Side-chain replacements in a nanobody against a Novosphingobium protein

The target was a limonene-1,2-epoxide hydrolase domain-containing protein from Novosphingobium.

Target sequence: MPSPSETVCAFLARWEKPGDLYAAFDDYFTPETVWENVGWATTVGADEANALNRGYEEALGMTAIRVENLAVAEVGNKVLTERIDHIIGKDGEAMISPHVMGIFEVEDGRITAWRDYFDTRTYAPPE

Starting nanobody, numbered sequentially along the chain: QVQLVESGGGLVQAGGSLRLSCAASGFTLRGSISAWFRRAPGKEREFVAAIIGGDSITFYTDSVKGRFTISRDHAKNTVSLQMNSLRPEDTAVYYCATFDPRRITMYWGQGTRVTVSA

Co-folded model of the target and the binder:
């Protein structure tokens, strides 16, 4: 059985292959998995997560996400990540590259909860 | 009720300029992704430009880079497309679109026609 950190890193690595991102969410999420993009959007289960990802594809032309793992730490069933998530456009180039801190909870090779923290001012400026 | 209403289309000579505007009501453009798409006669709808955030984070399809500028006015809750150096190939119905991540919903306007004559 992969460790919690191996599970999370494998999940993130699936995002880089165009067309594989949606299947990765289907494979690694449970129906109850809460993915919280803190201050931005919250989804439950893979269908909502993939609807959000399809929105990004449609609105921006996102095709893939190339994840650069800067640090990964495992505390029990929790995985903490410091990442740069390179949002890849249709030309194969990074469009934006937010710096993200994430906390994942992993059970039986599945992600059961996940919170991403990033600078929301870039995407949702204060009023 | 969410609405997007485009304006500013019309007939213009090649080399000319037009400014399209899209007024949003029923939600704030803050925290959303705003975009312009276009549909030329007999062709599929295609991406033109997108803007996110309050910073000028913008994206353009290659054929319009350097000629078109997308912008937002959060006080007026509008997104605009300044189109310069227009070519006959830019002739299309232009659609304003906004993706709202909180609702996980893509909203579309009804479109505004741009015709660029040779």
């Amino acid at each position: 059985m992969p460790s919690p950190s191996e599970t999370v890193c494998a999940f993130l690595a699936r995002w880089e292959k165009p067309g594989d991102l949606y299947a990765a969410f289907d494979d690694y999420f449970t129906p109850e998995t809460v993915w919280e993009n803190v201050g931005w959007a919250t989804t439950v289960g893979a269908d909502e997560a993939n609807a959000l990802n399809r929105g990004y594809e449609e609105a921006l032309g996102m095709t893939a996400i190339r994840v650069e793992n800067l640090a990964v730490a495992e505390v029990g069933n929790k995985v903490l990540t410091e990442r740069i998530d390179h949002i890849i456009g249709k030309d194969g180039e990074a469009m934006i590259s937010p710096h993200v801190m994430g906390i994942f909870e992993v059970e039986d090779g599945r992600i059961t909860a996940w919170r991403d923290y990033f600078d929301t001012r870039t995407y949702a400026p204060p009023e | 009720q969410v609405q997007l209403v485009e304006s500013g289309g019309g007939l213009v000579q090649a080399g000319g300029s037009l400014r399209l505007s899209c007024a949003a009501s029923g939600f704030t453009l803050r925290g959303s992704i705003s975009a312009w798409f276009r549909r030329a006669p007999g062709k599929e709808r295609e991406f033109v430009a997108a803007i996110i955030g309050g910073d000028s984070i913008t994206f353009y399809t290659d054929s319009v880079k350097g000629r078109f500028t997308i912008s937002r006015d959060h006080a007026k809750n509008t997104v605009s497309l300044q189109m310069n150096s227009l070519r006959p190939e830019d002739t299309a119905v232009y659609y304003c679109a906004t993706f709202d991540p909180r609702r996980i919903t893509m909203y579309w306007g009804q479109g505004t026609r741009v015709t660029v004559s040779a």

Nothing here was measured; every structure and every effect on binding is a computed prediction.

1. The replacement G53K, in CDR2, was predicted to weaken the interaction relative to the starting design, which served as the baseline. The binder's Gly53 had only grazed target Thr122, Tyr123 and Pro125. Lysine hydrogen-bonded to the backbone of target Gly39 and lay against Trp40, Ala124 and Pro125. Elsewhere, binder Ile104 gained contact with target Glu48, while binder Arg30 lost target Glu127. The new contacts may not have repaid the cost of fitting a side chain where there had been none. Glycine was kept.

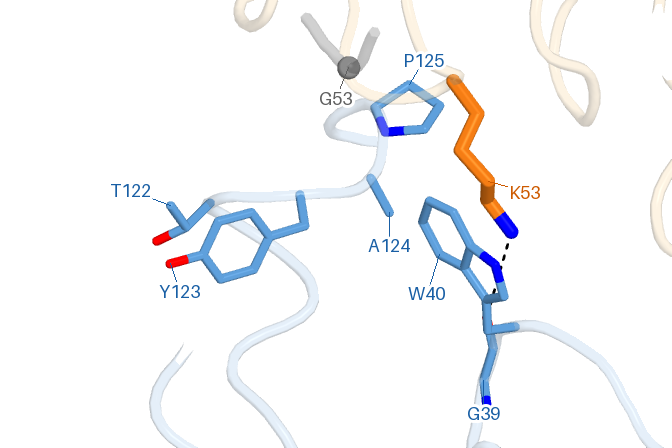
G53K with target Gly39, Trp40 and Thr122 to Pro125, showing the old residue in gray, the new side chain in orange and the target's residues in blue. Only one of the repeated predictions is pictured each time, with dashes for its possible hydrogen bonds; a bond that most other predictions lack is treated as absent in the text.

2. I104W, in CDR3, was likely a major setback. In the baseline, binder Ile104 rested against Ala51 and Leu52 on a target helix, whereas the tryptophan variant could not be placed reliably on the target. Both side chains are hydrophobic, so the result suggests that this patch selects for size and shape as well. The baseline stood.

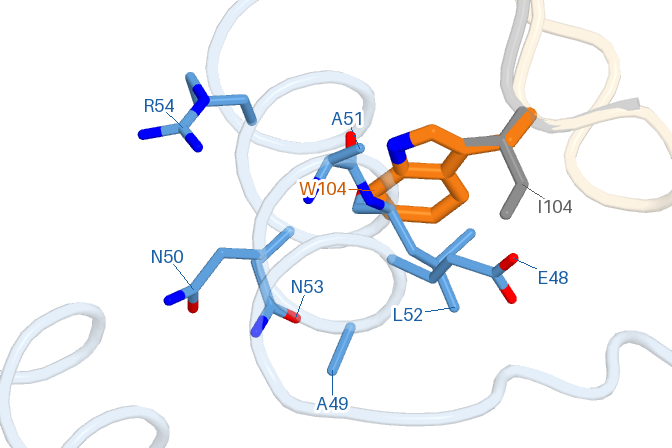
I104W laid onto the earlier design's pose, beside target Glu48 to Arg54.

3. I33Y, in CDR1, appeared to hurt predicted binding severely. Binder Ile33 had sat against Tyr56, Ala59 and Leu60, a largely nonpolar helical surface of the target. With tyrosine, no dependable binding arrangement emerged. A longer, rigid side chain ending in a hydroxyl probably fitted this surface poorly, and isoleucine was retained.

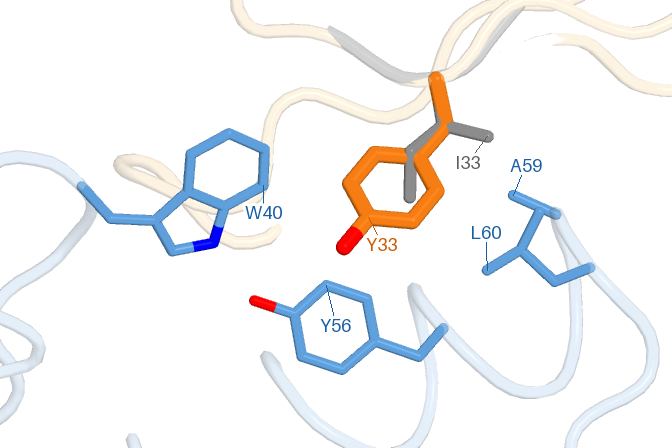
I33Y laid onto the earlier design's pose, with target Trp40, Tyr56, Ala59 and Leu60.

4. G53H weakened the modelled interaction with the target. Where glycine had made only glancing contact, histidine leaned on target Trp40, Tyr56 and Tyr123. Binder Gly54 gained a backbone-to-backbone hydrogen bond with target Tyr123, and binder His74 met target Pro125. Binder Arg30 exchanged its contact with target Glu127 for a hydrogen bond to the backbone of Pro126. These additions did not account for the decline, which may have reflected a loop that sat better with glycine. The variant was set aside.

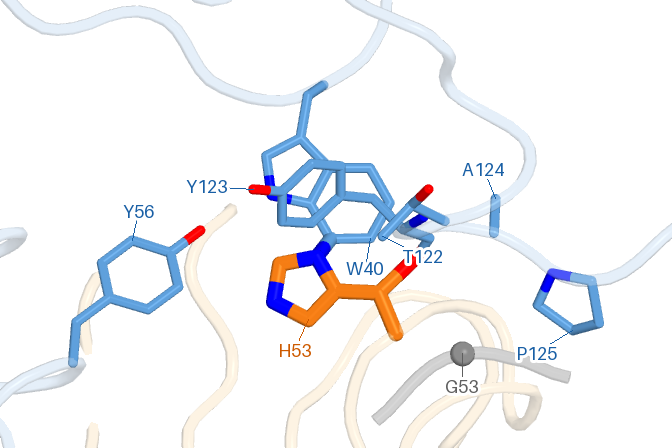
G53H with target Trp40, Tyr56 and Thr122 to Pro125.

5. P101L, in CDR3, was likely a large step backward. Binder Pro101 had lain against Trp40 on a target strand, and the leucine variant gave no trustworthy model of the complex. Proline both fits well against aromatic rings and restricts the backbone. Leucine may have sacrificed that fit, the shape of the loop, or both. Proline stayed.

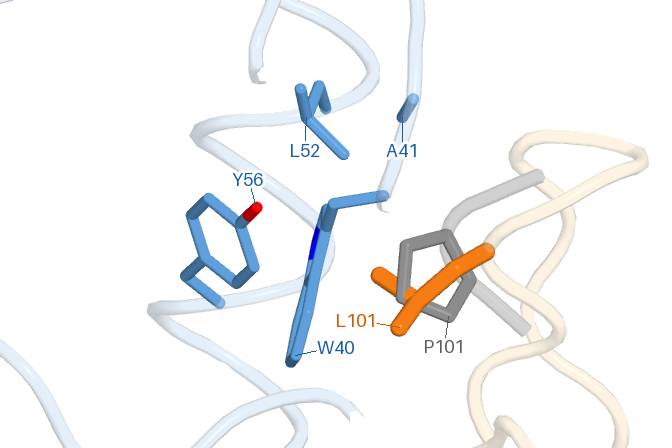
P101L with target Trp40, Ala41, Leu52 and Tyr56.

6. R30S, in CDR1, seemed to reduce binding in the prediction. Binder Arg30 had reached Glu127, the last residue of the target sequence, but serine held no consistent contact with the target. Binder Ile57 gained contact with target Thr122, evidently without making up the difference. A long, positively charged side chain plausibly suited this acidic end of the chain better, and arginine was kept.

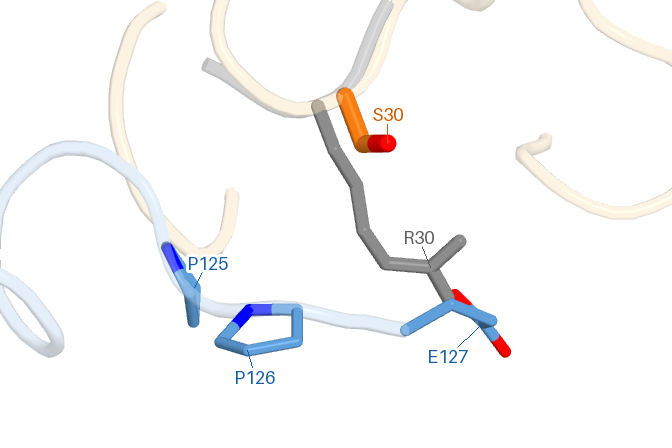
R30S with target Pro125, Pro126 and Glu127.

7. G53Y was computed to loosen the interaction. Glycine had brushed target Thr122, Tyr123 and Pro125, and tyrosine, for all its size, merely brushed Thr122 and Pro125. The variant therefore seems to have given up the backbone freedom of glycine without burying its ring in return. It was not carried forward.

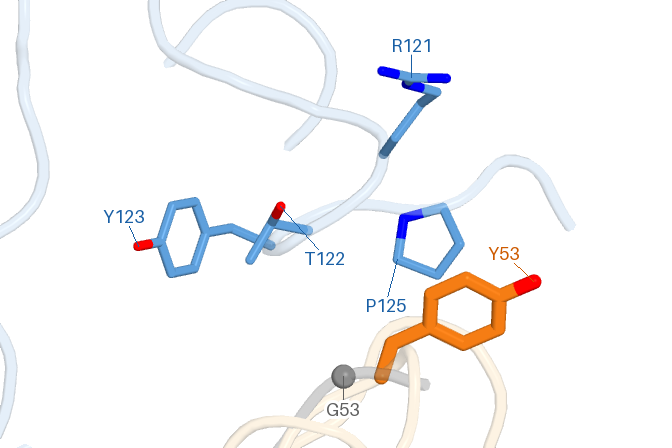
G53Y with target Arg121, Thr122, Tyr123 and Pro125.

8. A35W, in CDR1, was expected to be a severe setback. Binder Ala35 had made marginal contact with target Ala59, and with tryptophan the nanobody's position on the target became uncertain. A light contact need not mean that there is space to fill: the indole may have crowded the target helix or neighboring binder side chains. Alanine remained.

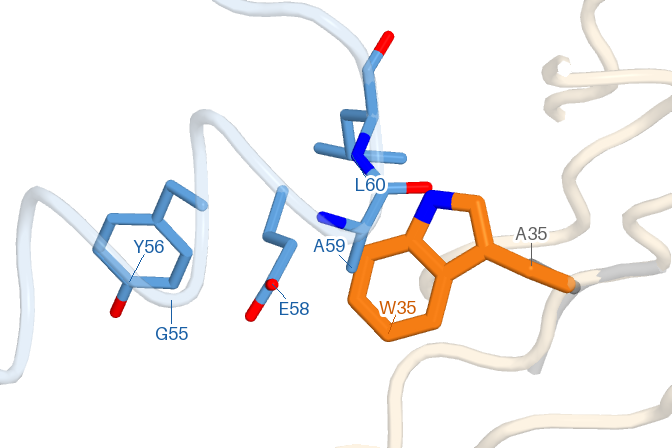
A35W laid onto the earlier design's pose, with target Gly55, Tyr56, Glu58, Ala59 and Leu60.

9. R102V, in CDR3, appeared to hurt modelled binding. Binder Arg102 had skimmed target Gly39 and Trp40, while valine skimmed Trp40 alone. Binder Phe37 gained contact with target Glu58, as did binder Ile57 with target Thr122. These changes offered no clear explanation for the loss, and the baseline was unchanged.

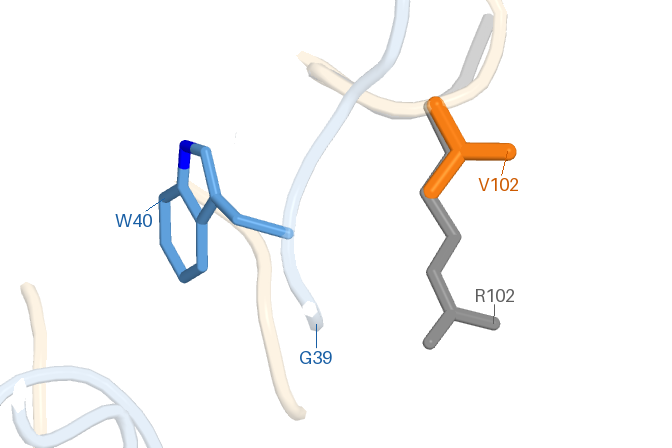
R102V with target Gly39 and Trp40.

10. I57T, in CDR2, weakened the predicted interaction. Binder Ile57 had lightly touched target Ile96 and Thr122, and threonine kept only the touch on Ile96. Binder Arg30 gained a hydrogen bond to the backbone of target Pro126, and binder His74 met target Pro125. The smaller, more polar side chain perhaps covered these target loops less well, although such faint contacts make that inference tentative. Isoleucine was retained.

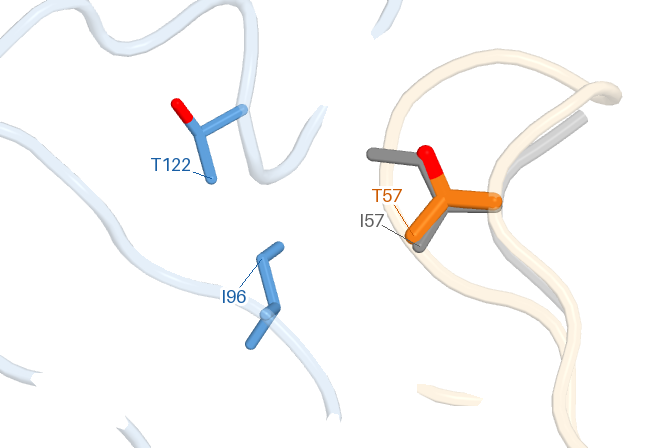
I57T with target Ile96 and Thr122.

11. R30F was likely a setback. Phenylalanine lay against target Tyr123, Ala124 and Pro125, in place of arginine's contact with Glu127. An aromatic ring is a reasonable partner for tyrosine and proline, but here the added nonpolar contact was apparently worth less than a basic side chain near the target's acidic end. The binder kept Arg30.

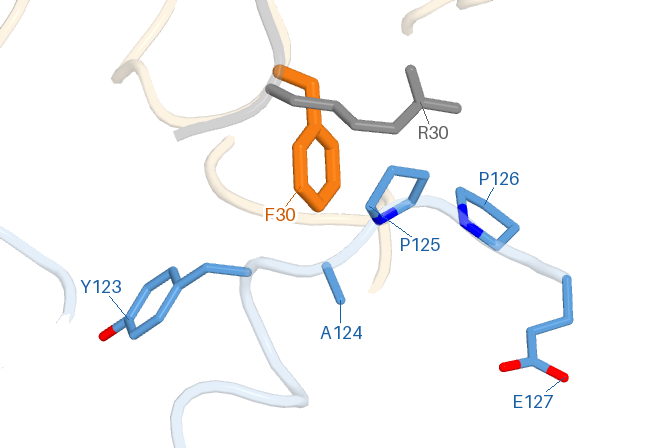
R30F with target Tyr123 to Glu127.

12. I104F seemed to damage predicted binding badly. Isoleucine had fitted against target Ala51 and Leu52, but no reliable pose was found with phenylalanine. Although smaller than tryptophan, it fared similarly, which supported the inference that a flat aromatic ring could not stand in for a branched aliphatic group on this helix. The variant was dropped.

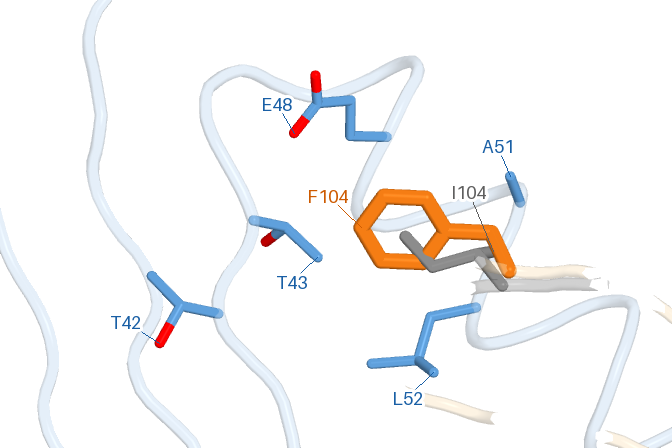
I104F laid onto the earlier design's pose, with target Thr42, Thr43, Glu48, Ala51 and Leu52.

13. R30L lowered the computed strength of the interaction. Leucine settled against target Pro125 instead of Glu127. A small polar residue, an aromatic one and an aliphatic one had now all fallen short of arginine. Each lacked its charge and its contact with target Glu127, the simplest shared explanation. The baseline again stood.

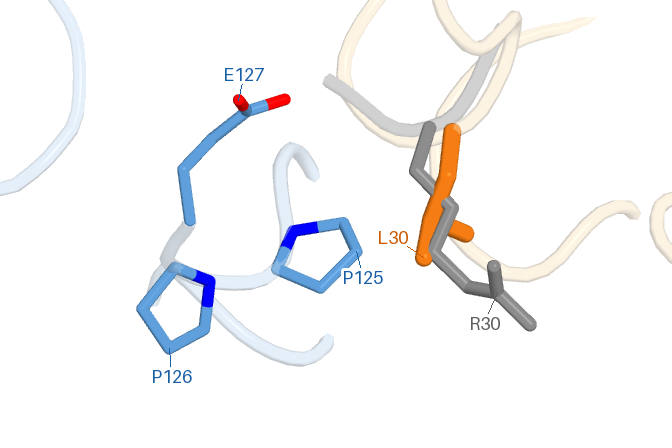
R30L with target Pro125, Pro126 and Glu127.

14. G31S, in CDR1, was likely an improvement. Binder Gly31 had grazed target Trp40, Tyr123 and Ala124, and serine grazed only Trp40 and Ala124, so the contacts did not explain the gain. Serine allows fewer backbone conformations than glycine and may have steadied the loop. This variant became the baseline.

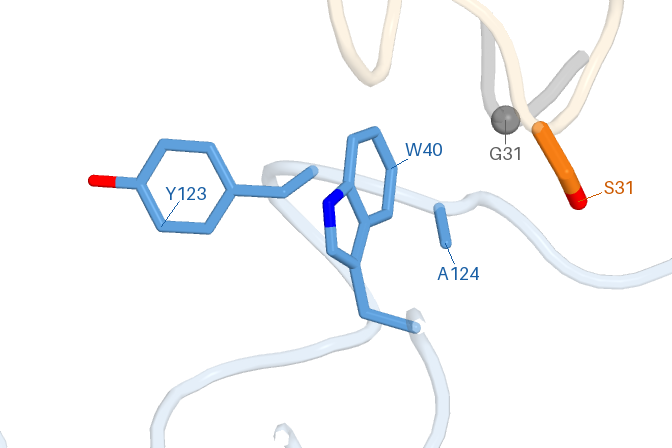
G31S with target Trp40, Tyr123 and Ala124.

15. A50S, made in CDR2 of the baseline carrying G31S, appeared to help predicted binding. Binder Ala50 had been only just in contact with target Ala59 and Leu60. Serine formed a hydrogen bond to the backbone of target Ala59, and binder Phe37 gained contact with target Glu58. The hydroxyl probably helped by giving the target backbone a polar partner while adding very little bulk. The baseline now carried both G31S and A50S.

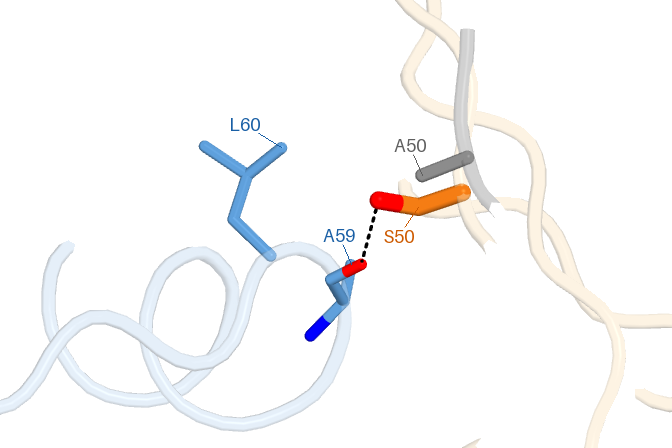
A50S with target Ala59 and Leu60.

16. I104S was predicted to weaken the interaction greatly relative to this new baseline. Serine still met target Ala51 but lost the contact that isoleucine had made with Leu52, presumably leaving that nonpolar side chain less well covered. Taken with the aromatic variants, this suggested that binder position 104 needed a hydrophobic group long enough to reach the leucine yet compact enough to fit. Isoleucine stayed.

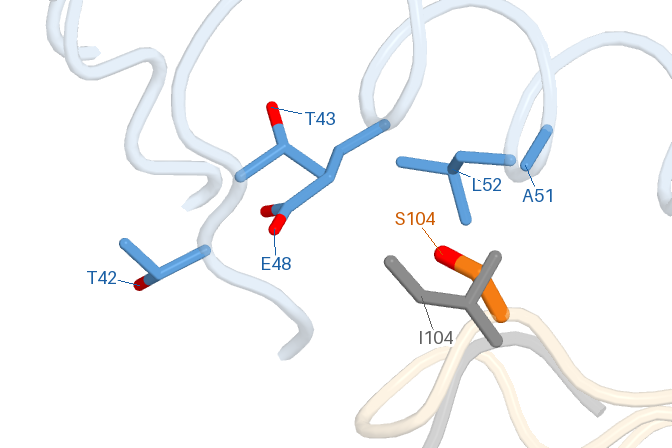
I104S with target Thr42, Thr43, Glu48, Ala51 and Leu52.

17. G53N was likely a step backward. In place of glycine's light contacts, asparagine hydrogen-bonded to the backbones of target Arg121, Thr122 and Ala124 and rested against Thr122. However, binder Arg30 lost target Glu127, and binder Ile52 lost target Trp40. Those losses may have contributed, but four different side chains at position 53 had all done worse with differing contacts, pointing to glycine's small size or flexibility as the common factor. The replacement was not adopted.

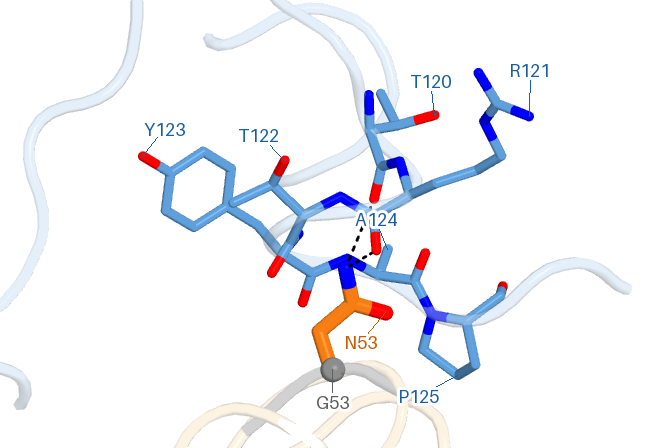
G53N with target Thr120 to Pro125.

The best design overall carried G31S and A50S. It was predicted to be far better than the starting nanobody, and its interface was modelled with confidence.

Final sequence: QVQLVESGGGLVQAGGSLRLSCAASGFTLRSSISAWFRRAPGKEREFVASIIGGDSITFYTDSVKGRFTISRDHAKNTVSLQMNSLRPEDTAVYYCATFDPRRITMYWGQGTRVTVSA

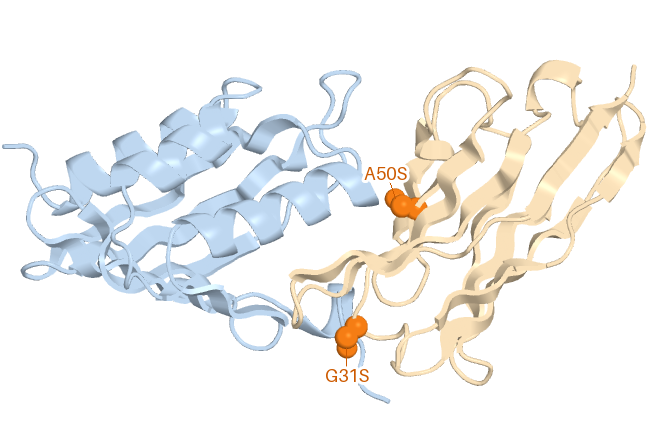
The whole final complex, with the target in pale blue, the binder in pale orange and the side chains from G31S and A50S as orange spheres.

The predictions favored a binder that covered the target's helical surface from Ala51 to Leu60 with closely fitting hydrophobic side chains. Binder Ile104 met target Ala51 and Leu52, and binder Ile33 met target Tyr56, Ala59 and Leu60; a medium-sized aliphatic residue was preferred at both. Nearby, proline was favored at binder position 101, against target Trp40. The preferred polar residues were Ser50, bonded to the backbone of target Ala59, Ser31 in CDR1, and the long, basic Arg30, which in the final model reached target Pro125 and Glu127. Binder Ile57, finally lying against target Tyr123, was preferred to threonine, and binder Arg102 to valine.

Other binder residues shared in the final interface but were never varied, so their requirements remain untested. Phe99 covered target Leu52, Gly55 and Tyr56; Phe59 met target Leu60 and Met95; Met106 met target Glu58 and Ala59; and Ile52 met target Trp40 and Tyr123. From the binder's framework, Phe37 lay against target Glu58 and Arg45 formed a salt bridge with it.

The predictions argued most strongly against the aromatic replacements at binder positions 33, 35 and 104, serine at 104 and leucine at 101. They also favored keeping the charge at position 30 and leaving position 53 as glycine, even when a replacement offered additional contacts or hydrogen bonds.